# Mutating a minibinder against Noviherbaspirillum amino-acid acetyltransferase

The binder covers a surface of Noviherbaspirillum amino-acid acetyltransferase formed by the N-terminal strand, the loop after it and neighbouring helices. Hydrophobic side chains lie there among arginines and acidic residues.

Target sequence: MFAIRPPRTDDLPALKALLDSSGLPSSDLTEQHLQHFIVLGQAGRIAGSVGIEPHGEDALLRSLAVETMLRGEGYGQRLLELMEERARDGGVQRLFLLTTSADNFFVHQGYEPVARESVPDAIRNTPQFAGLCPDSAVCLSKSLH

Starting binder, a helical protein of 84 residues: MSEEEERRLKEEYYGFMRPVFRRIERFMDPEDAREWREYLEDSEAVPTPEQAANGLSDLLLLFAPPELRRELMERNRALRRRFR

Predicted complex (target, then binder):
């Protein structure tokens, strides 16, 4: 029914709508972010997403979302695994993310809590880390060796 | 990179990517094949050579058999080095 694929330029509005309905930050997304995203799509509809923002050997993982009706079918895990493999292929060694509600999911995927102070400056200075995510968000990290 | 140089690299990348899709297509179910064909035919969806290289990586990771995946990923990395 839905295909995992790179986003098209004209997917940006539907992607923002998915993130808004998922309670995730979308206001900083631009067309240039799309080169580092993967989506779950069908005919202009976006039912799932995941993205990274690379900074050398480190990257911010962001915007992992699946529509409520599709949750529990493994799409979130599939999107994450593909993004991790793409990031590894591109030279990324570590992923960092902020989450308020999905920490158990990411821990099961091999992510570990880390102190925000230990996060590289390039990641900490992103809009996600600097202000868009609440202070209560937990910071997680995973090595991609 | 100039606009002309970027256009040329993008054309070169499409010349590599389309034959790869034809080799992979038989391993894809019809829904996936249709979505990916539409993506590959829409030059506005892939504005930069780097984005095209990311898309090819996804195609190979999702659908290619292991031996073919290894071969084509290496060629993808080689092409990616040219537009850096």
């Amino acid at each position: 029914m839905f295909a995992i694929r790179p986003p098209r330029t004209d997917d940006l509005p539907a992607l923002k709508a998915l993130l808004d309905s998922s309670g995730l930050p979308s206001s900083d997304l631009t067309e240039q972010h799309l080169q580092h995203f993967i989506v779950l799509g069908q005919a202009g509809r976006i039912a799932g997403s995941v993205g990274i923002e690379p900074h050398g050997e480190d990257a911010l993982l962001r915007s992992l979302a699946v529509e409520t009706m599709l949750r529990g079918e493994g799409y979130g895990q599939r999107l994450l695994e593909l993004m991790e493999e793409r990031a590894r292929d591109g030279g990324v060694q570590r992923l960092f993310l902020l989450t308020t509600s999905a920490d158990n999911f990411f821990v099961h995927q091999g992510y570990e809590p880390v102190a925000r102070e230990s996060v590289p400056d390039a990641i900490r200075n992103t809009p996600q880390f600097a202000g868009l995510c609440p202070d209560s968000a937990v910071c997680l990290s995973k090595s991609l060796h | 990179m100039s606009e002309e140089e970027e256009r040329r690299l993008k054309e070169e990348y499409y010349g590599f990517m389309r034959p790869v899709f034809r080799r992979i297509e038989r391993f894809m179910d019809p829904e996936d094949a249709r979505e990916w064909r539409e993506y590959l035919e829409d030059s506005e969806a892939v504005p930069t050579p780097e984005q095209a290289a990311n898309g090819l990586s996804d195609l190979l990771l999702l659908f290619a058999p292991p031996e073919l995946r290894r071969e084509l990923m290496e060629r993808n990395r080689a092409l990616r080095r040219r537009f850096r």

All structures and outcomes here come from computational prediction and evaluation of the interface, not from measurement. Each variant is made from the current lead, the best design so far. Target residues are labelled as such; all others are the binder's.

## E31R/A45I

Problem: Glu31 in helix 2 rests against target Met1, and loop residue Ala45 against target Arg8. What follows from reversing one's charge and enlarging the other?

Solution: The variant is a far poorer predicted binder and cannot be placed reliably. Neither mutation can be blamed separately.

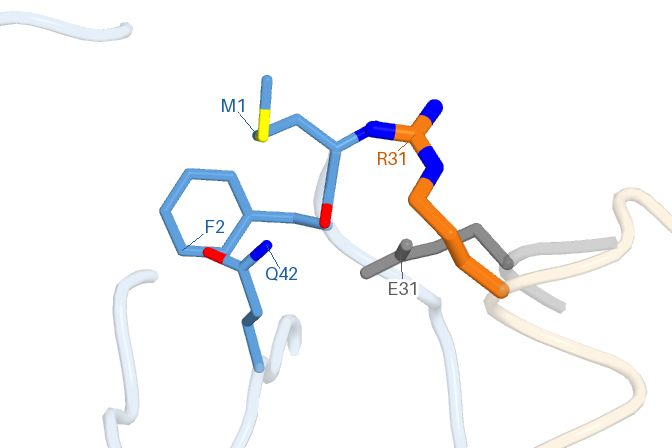
E31R overlaid on the earlier pose near target Met1, Phe2 and Gln42, with the old side chain gray, the new orange and target residues blue. In every panel, a dashed line is a polar contact in that particular model; only those that persist from model to model count as bonds in the text.

## E44L/L62F

Problem: Loop residue Glu44 grazes target Thr9, while Leu62 in helix 3 meets target Ile4 and Leu82. How does added hydrophobic bulk fare?

Solution: The modelled interface deteriorates sharply, leaving no dependable pose. Phenylalanine may fit the leucine's site badly, though E44L could contribute.

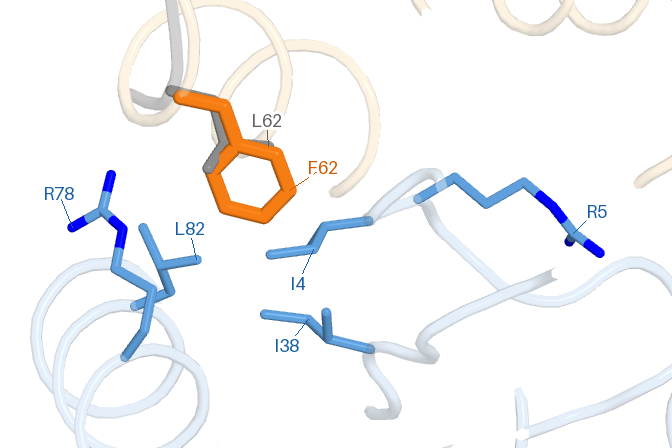
L62F beside target Ile4, Ile38 and Leu82.

## E35D

Problem: Glu35 in helix 2 touches target Ala3 and forms a salt bridge with target Arg5. What does a shorter acid do?

Solution: It gives a poorer predicted binder. Asp35 loses the bridge, probably for lack of reach, and Trp36 loses its hydrogen bond to the backbone of target Ile4.

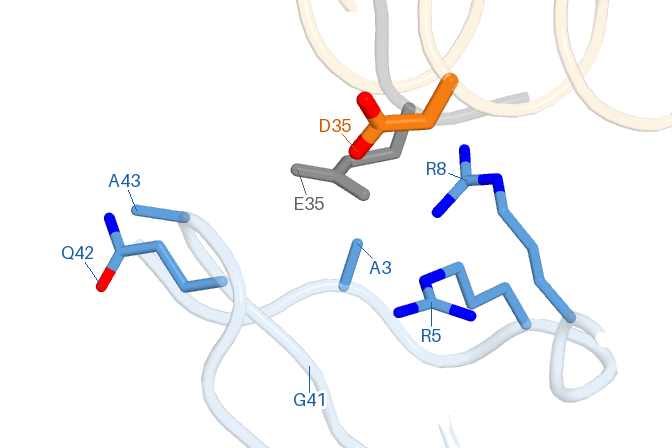
E35D with target Ala3, Arg5 and Arg8.

## S57H/L61R

Problem: In helix 3, Ser57 skims target Arg86 and Asp89, and Leu61 lies on target Leu82 and Glu85. How do larger polar residues fare?

Solution: The modelled interface improves, making this the current lead. His57 settles against target Glu85, Arg86 and Asp89. Arg61 keeps the leucine's contacts and adds a salt bridge to target Glu85, its long stem and positive tip plausibly suiting this partly oily, partly acidic patch.

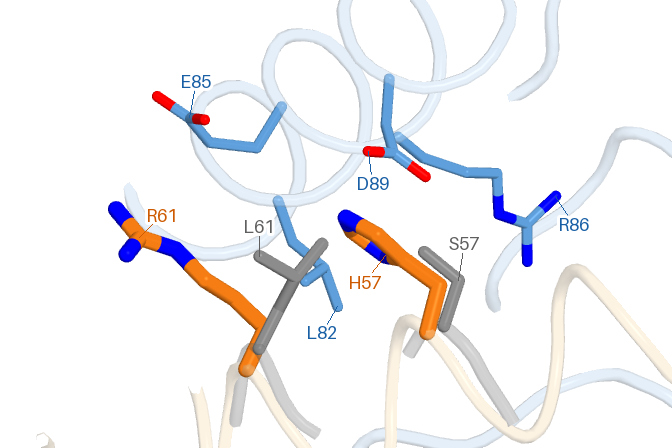
S57H/L61R facing target Leu82, Glu85, Arg86 and Asp89.

## H57T

Problem: His57 now spans target Glu85, Arg86 and Asp89. What happens with threonine?

Solution: A much poorer predicted binder results. Thr57 only brushes target Arg86 and Asp89, and the latter's salt bridge with Arg77 gives way to one with Arg61. The ring apparently supplies a fit that threonine cannot.

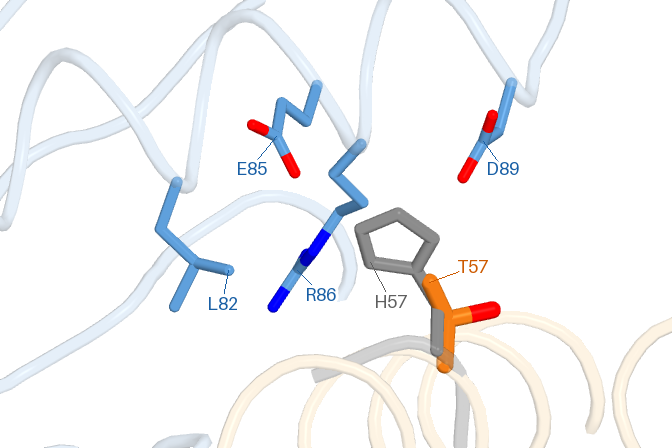
H57T opposite target Glu85, Arg86 and Asp89.

## E31D/D58G

Problem: Glu31 touches target Met1; Asp58 in helix 3 contacts target Leu82 and pairs with target Arg86. What if both shrink?

Solution: The modelled interface deteriorates greatly, and the pose becomes uncertain. Glycine cannot form the salt bridge and may loosen the helix, but its effect is not isolated.

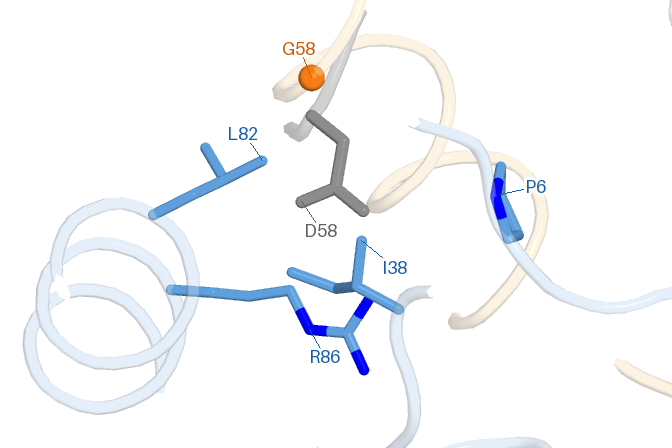
D58G near target Ile38, Leu82 and Arg86.

## L62K/R77Q

Problem: Leu62 sits on target Ile4 and Leu82, and Arg77 in helix 4 bridges to target Asp89. What if the first gains a charge and the second loses one?

Solution: This is a far poorer predicted binder, with no trustworthy placement. Both charging a hydrophobic contact and removing an ion pair are plausible costs.

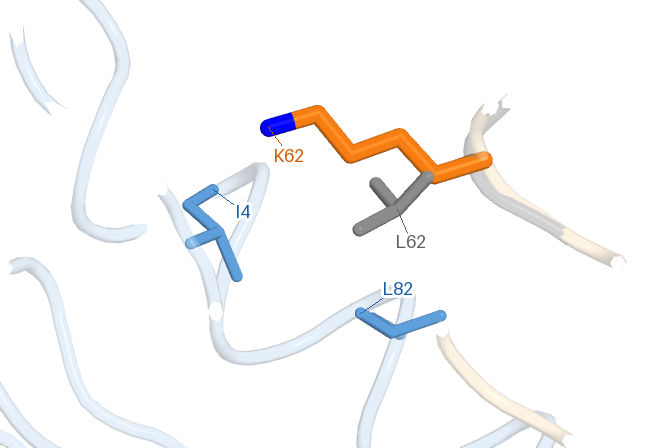
L62K beside target Ile4 and Leu82.

## W36F/P47E/L62I

Problem: Trp36 in helix 2 hydrogen-bonds to target Ile4's backbone and covers target Arg5 and Pro6. Loop residue Pro47 grazes target Thr9 and Glu31, and Leu62 meets target Ile4 and Leu82. How do these replacements fare?

Solution: The modelled interface deteriorates severely, and no clear pose emerges. Phenylalanine lacks tryptophan's hydrogen-bond donor, one possible cause among the three mutations.

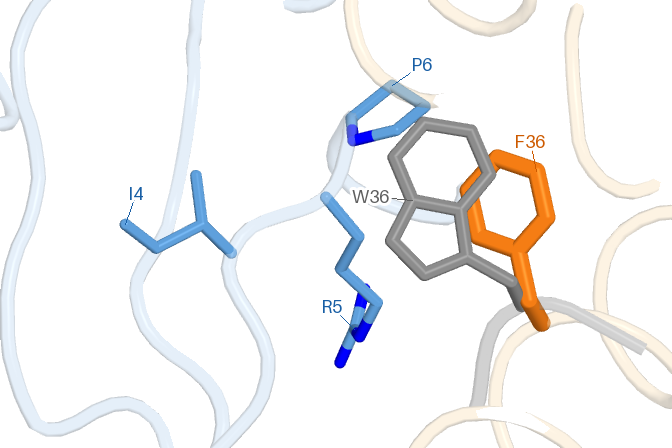
W36F with target Ile4, Arg5 and Pro6.

## H57S/D58T

Problem: His57 covers target Glu85, Arg86 and Asp89, while Asp58 pairs with that arginine. What do small hydroxyl side chains do here?

Solution: They make a much poorer predicted binder. Ser57 hydrogen-bonds to target Asp89 and Thr58 to target Arg86, seemingly too little to replace the ring and salt bridge.

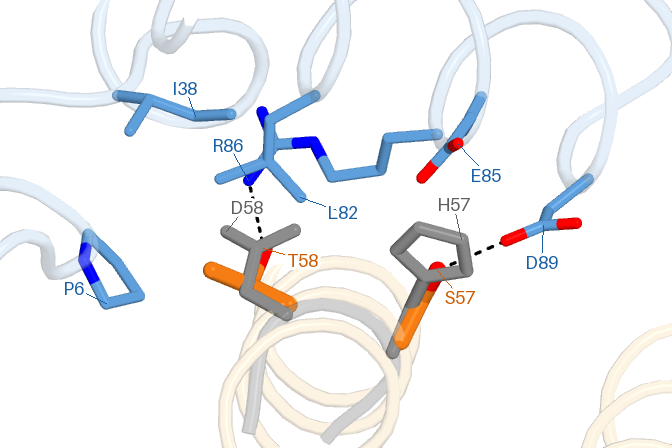
H57S/D58T facing target Leu82, Glu85, Arg86 and Asp89.

## Y39A

Problem: Tyr39 in helix 2 leans on target Pro6. What does removing its ring do?

Solution: The modelled interface is about as good, and the current lead stays. Ala39 scarcely reaches target Pro6 and Arg8, and Ala45 loses its hydrogen bonding to target Thr9, suggesting these contacts are dispensable.

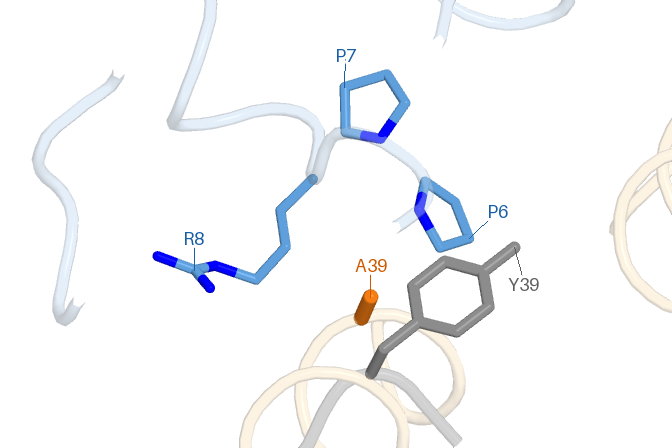
Y39A near target Pro6, Pro7 and Arg8.

## E50D

Problem: Glu50 in helix 3 touches target Gln35 and His36. What if it is shortened?

Solution: The variant is a comparable predicted binder and is not kept. Asp50 has no persistent target contact, so this packing probably contributes little.

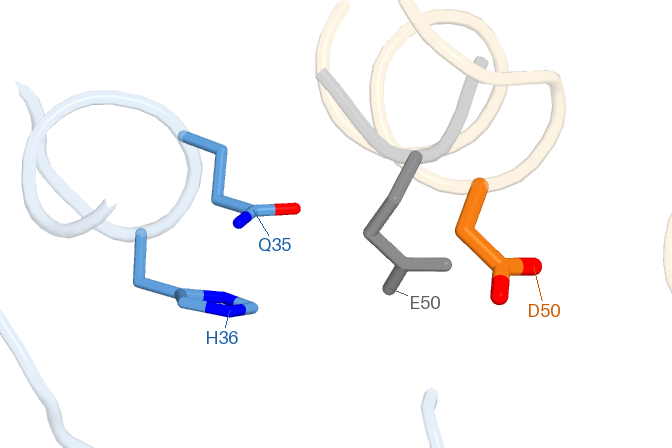
E50D with target Gln35 and His36.

## E35N/W36I/R80T

Problem: Glu35 pairs with target Arg5, Trp36 bonds to target Ile4's backbone, and Arg80 in helix 4 pairs with target Asp89. How do smaller, neutral residues fare?

Solution: The modelled interface deteriorates steeply, with no reliable docking. The replacements cannot reproduce those interactions, though which loss matters most is unresolved.

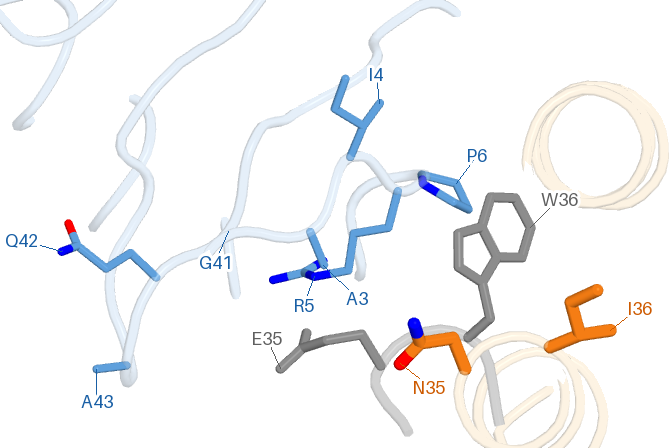
E35N/W36I along target Ala3, Ile4, Arg5 and Pro6.

## H57N/R61L

Problem: His57 lies across target Glu85, Arg86 and Asp89, and Arg61 bridges to that glutamate. What do asparagine and the original leucine yield?

Solution: The result is a far poorer predicted binder. Asn57 makes only glancing contact, while Leu61 retains the packing without the bridge, probably undoing the earlier gain.

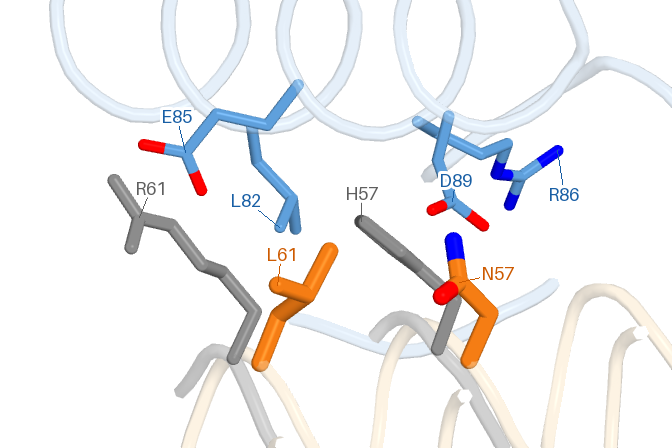
H57N/R61L opposite target Leu82, Glu85, Arg86 and Asp89.

## S43M

Problem: Loop residue Ser43 has no lasting contact with the target. What does methionine change?

Solution: The variant is a better predicted binder and becomes the current lead. Met43 does not engage the target either, so the contacts leave the gain unexplained.

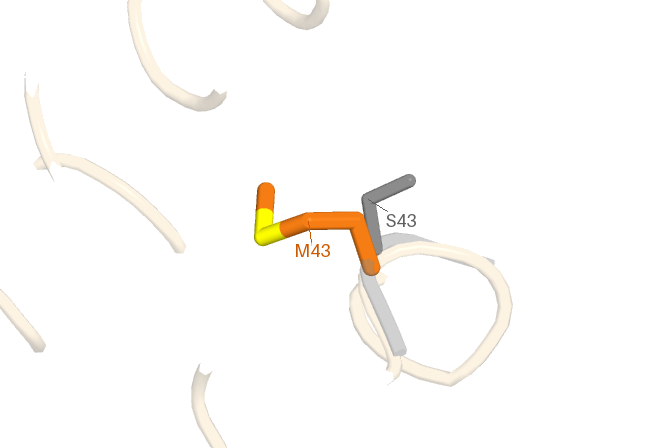
S43M, with no target residue close enough to draw.

## Y39F/R77M

Problem: Tyr39 rests on target Pro6, and Arg77 pairs with target Asp89. What happens without the hydroxyl and the charge?

Solution: The modelled interface deteriorates markedly. Phe39 still meets target Pro6, but Met77 hardly reaches target Asp89. Since Y39A is tolerated, the lost salt bridge is the likelier cause.

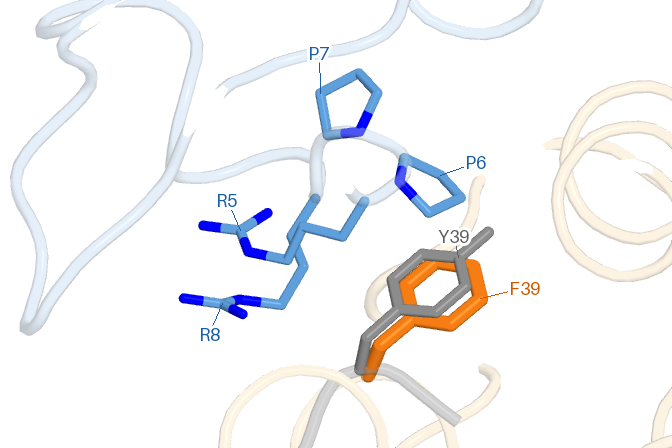
Y39F beside target Arg5, Pro6, Pro7 and Arg8.

## P19A/V20L/Q51A

Problem: Pro19 and Val20 in helix 1 lack stable target contacts. Gln51 in helix 3 touches target Gln35 and hydrogen-bonds to target Pro7's backbone. How does this combination fare?

Solution: The modelled interface improves, and all three mutations carry forward. Ala51 still touches target Gln35, Glu35 and Glu38 gain salt bridges to target Arg8, and Asp42 bonds to target Thr9's backbone. Ala19 and Leu20 stay off the interface. Removing proline may steady helix 1, but the credit cannot be divided.

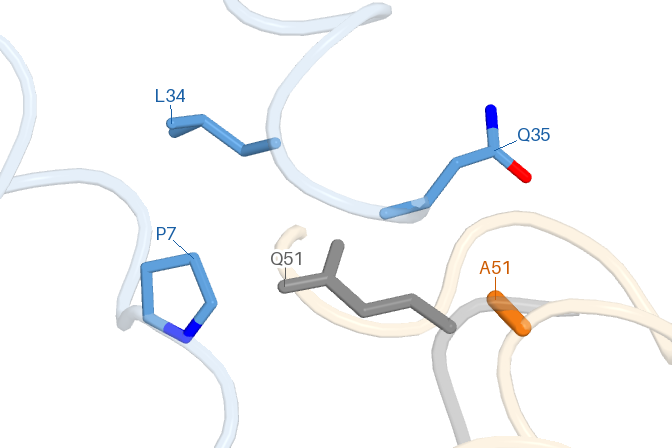
Q51A near target Pro7, Leu34 and Gln35.

## Y39F/H57Q/R84K

Problem: Tyr39 meets target Pro6, His57 covers target Glu85, Arg86 and Asp89, and terminal Arg84 bonds to target Gly90's backbone. What do chemically similar replacements do?

Solution: They produce a much poorer predicted binder. Gln57 hydrogen-bonds to target Asp89 and Glu85's backbone, Phe39 contacts target Pro6 and Arg8, and Lys84 loses the backbone bond. The missing histidine ring may matter again, although the other mutations could too.

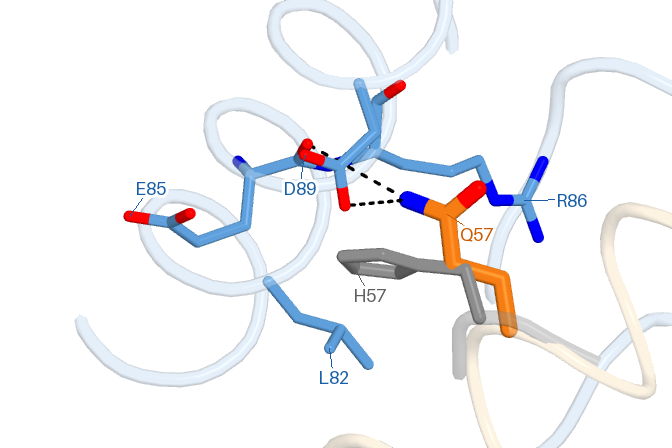
H57Q facing target Glu85, Arg86 and Asp89.

## E6D/I24V/P49A

Problem: Glu6 and Ile24 in helix 1 and Pro49 in helix 3 make no consistent target contact. What does trimming them do?

Solution: This better predicted binder becomes the current lead. The new residues also stay clear of the target. Elsewhere, Tyr39 gains contact with target Arg8 and Ala45 regains backbone bonding with target Thr9, while the bridges from Glu35 and Glu38 to target Arg8 disappear. These shifts offer no clear explanation.

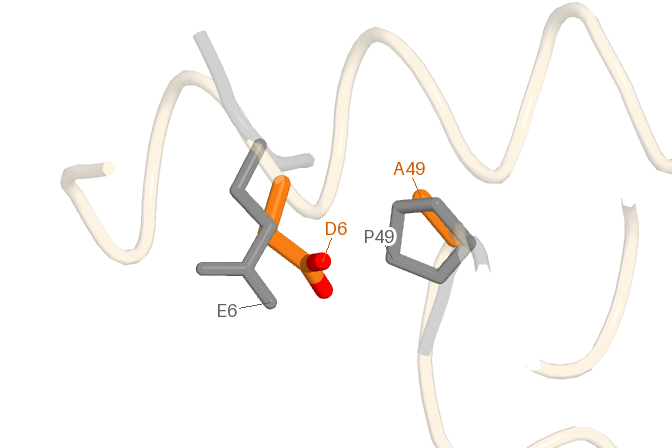
E6D/P49A with the old binder overlaid on the new pose and no target residue near enough to draw.

## The final design and what the target wants

The best design combines E6D/P19A/V20L/I24V/S43M/P49A/Q51A/S57H/L61R. It is a far better predicted binder than the start, with a confidently modelled interface.

Final sequence: MSEEEDRRLKEEYYGFMRALFRRVERFMDPEDAREWREYLEDMEAVPTAEAAANGLHDLLRLFAPPELRRELMERNRALRRRFR

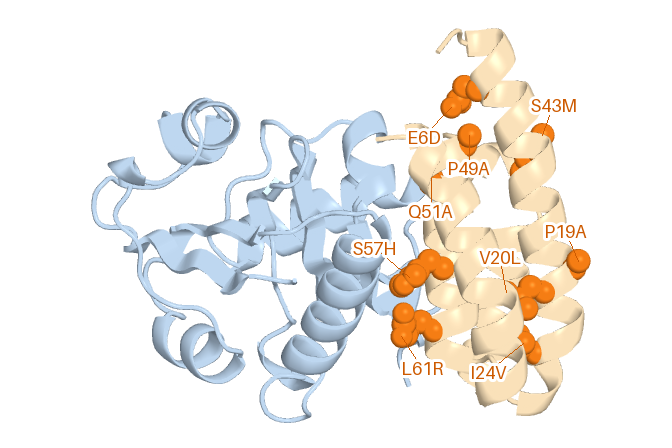
The final complex, with the target pale blue, the binder pale orange and mutated side chains as orange spheres.

Against the target helix bearing Glu85, Arg86 and Asp89, the predictions favor histidine at binder position 57, surrounded by complementary charges from Asp58, Arg61 and Arg77. Along the target's first strand, they favor the long acid Glu35, the hydrogen-bonding ring of Trp36 and the hydrophobic Leu62. Single mutations support His57 and Glu35; the rest is inferred from combinations.

The predictions disfavor shortening Glu35, replacing His57, and combinations that alter Trp36 or Leu62 or strip those charges. Positions 39 and 50 tolerate smaller side chains. Positions outside the interface also merit exploring, since S43M improves predicted binding without a lasting target contact.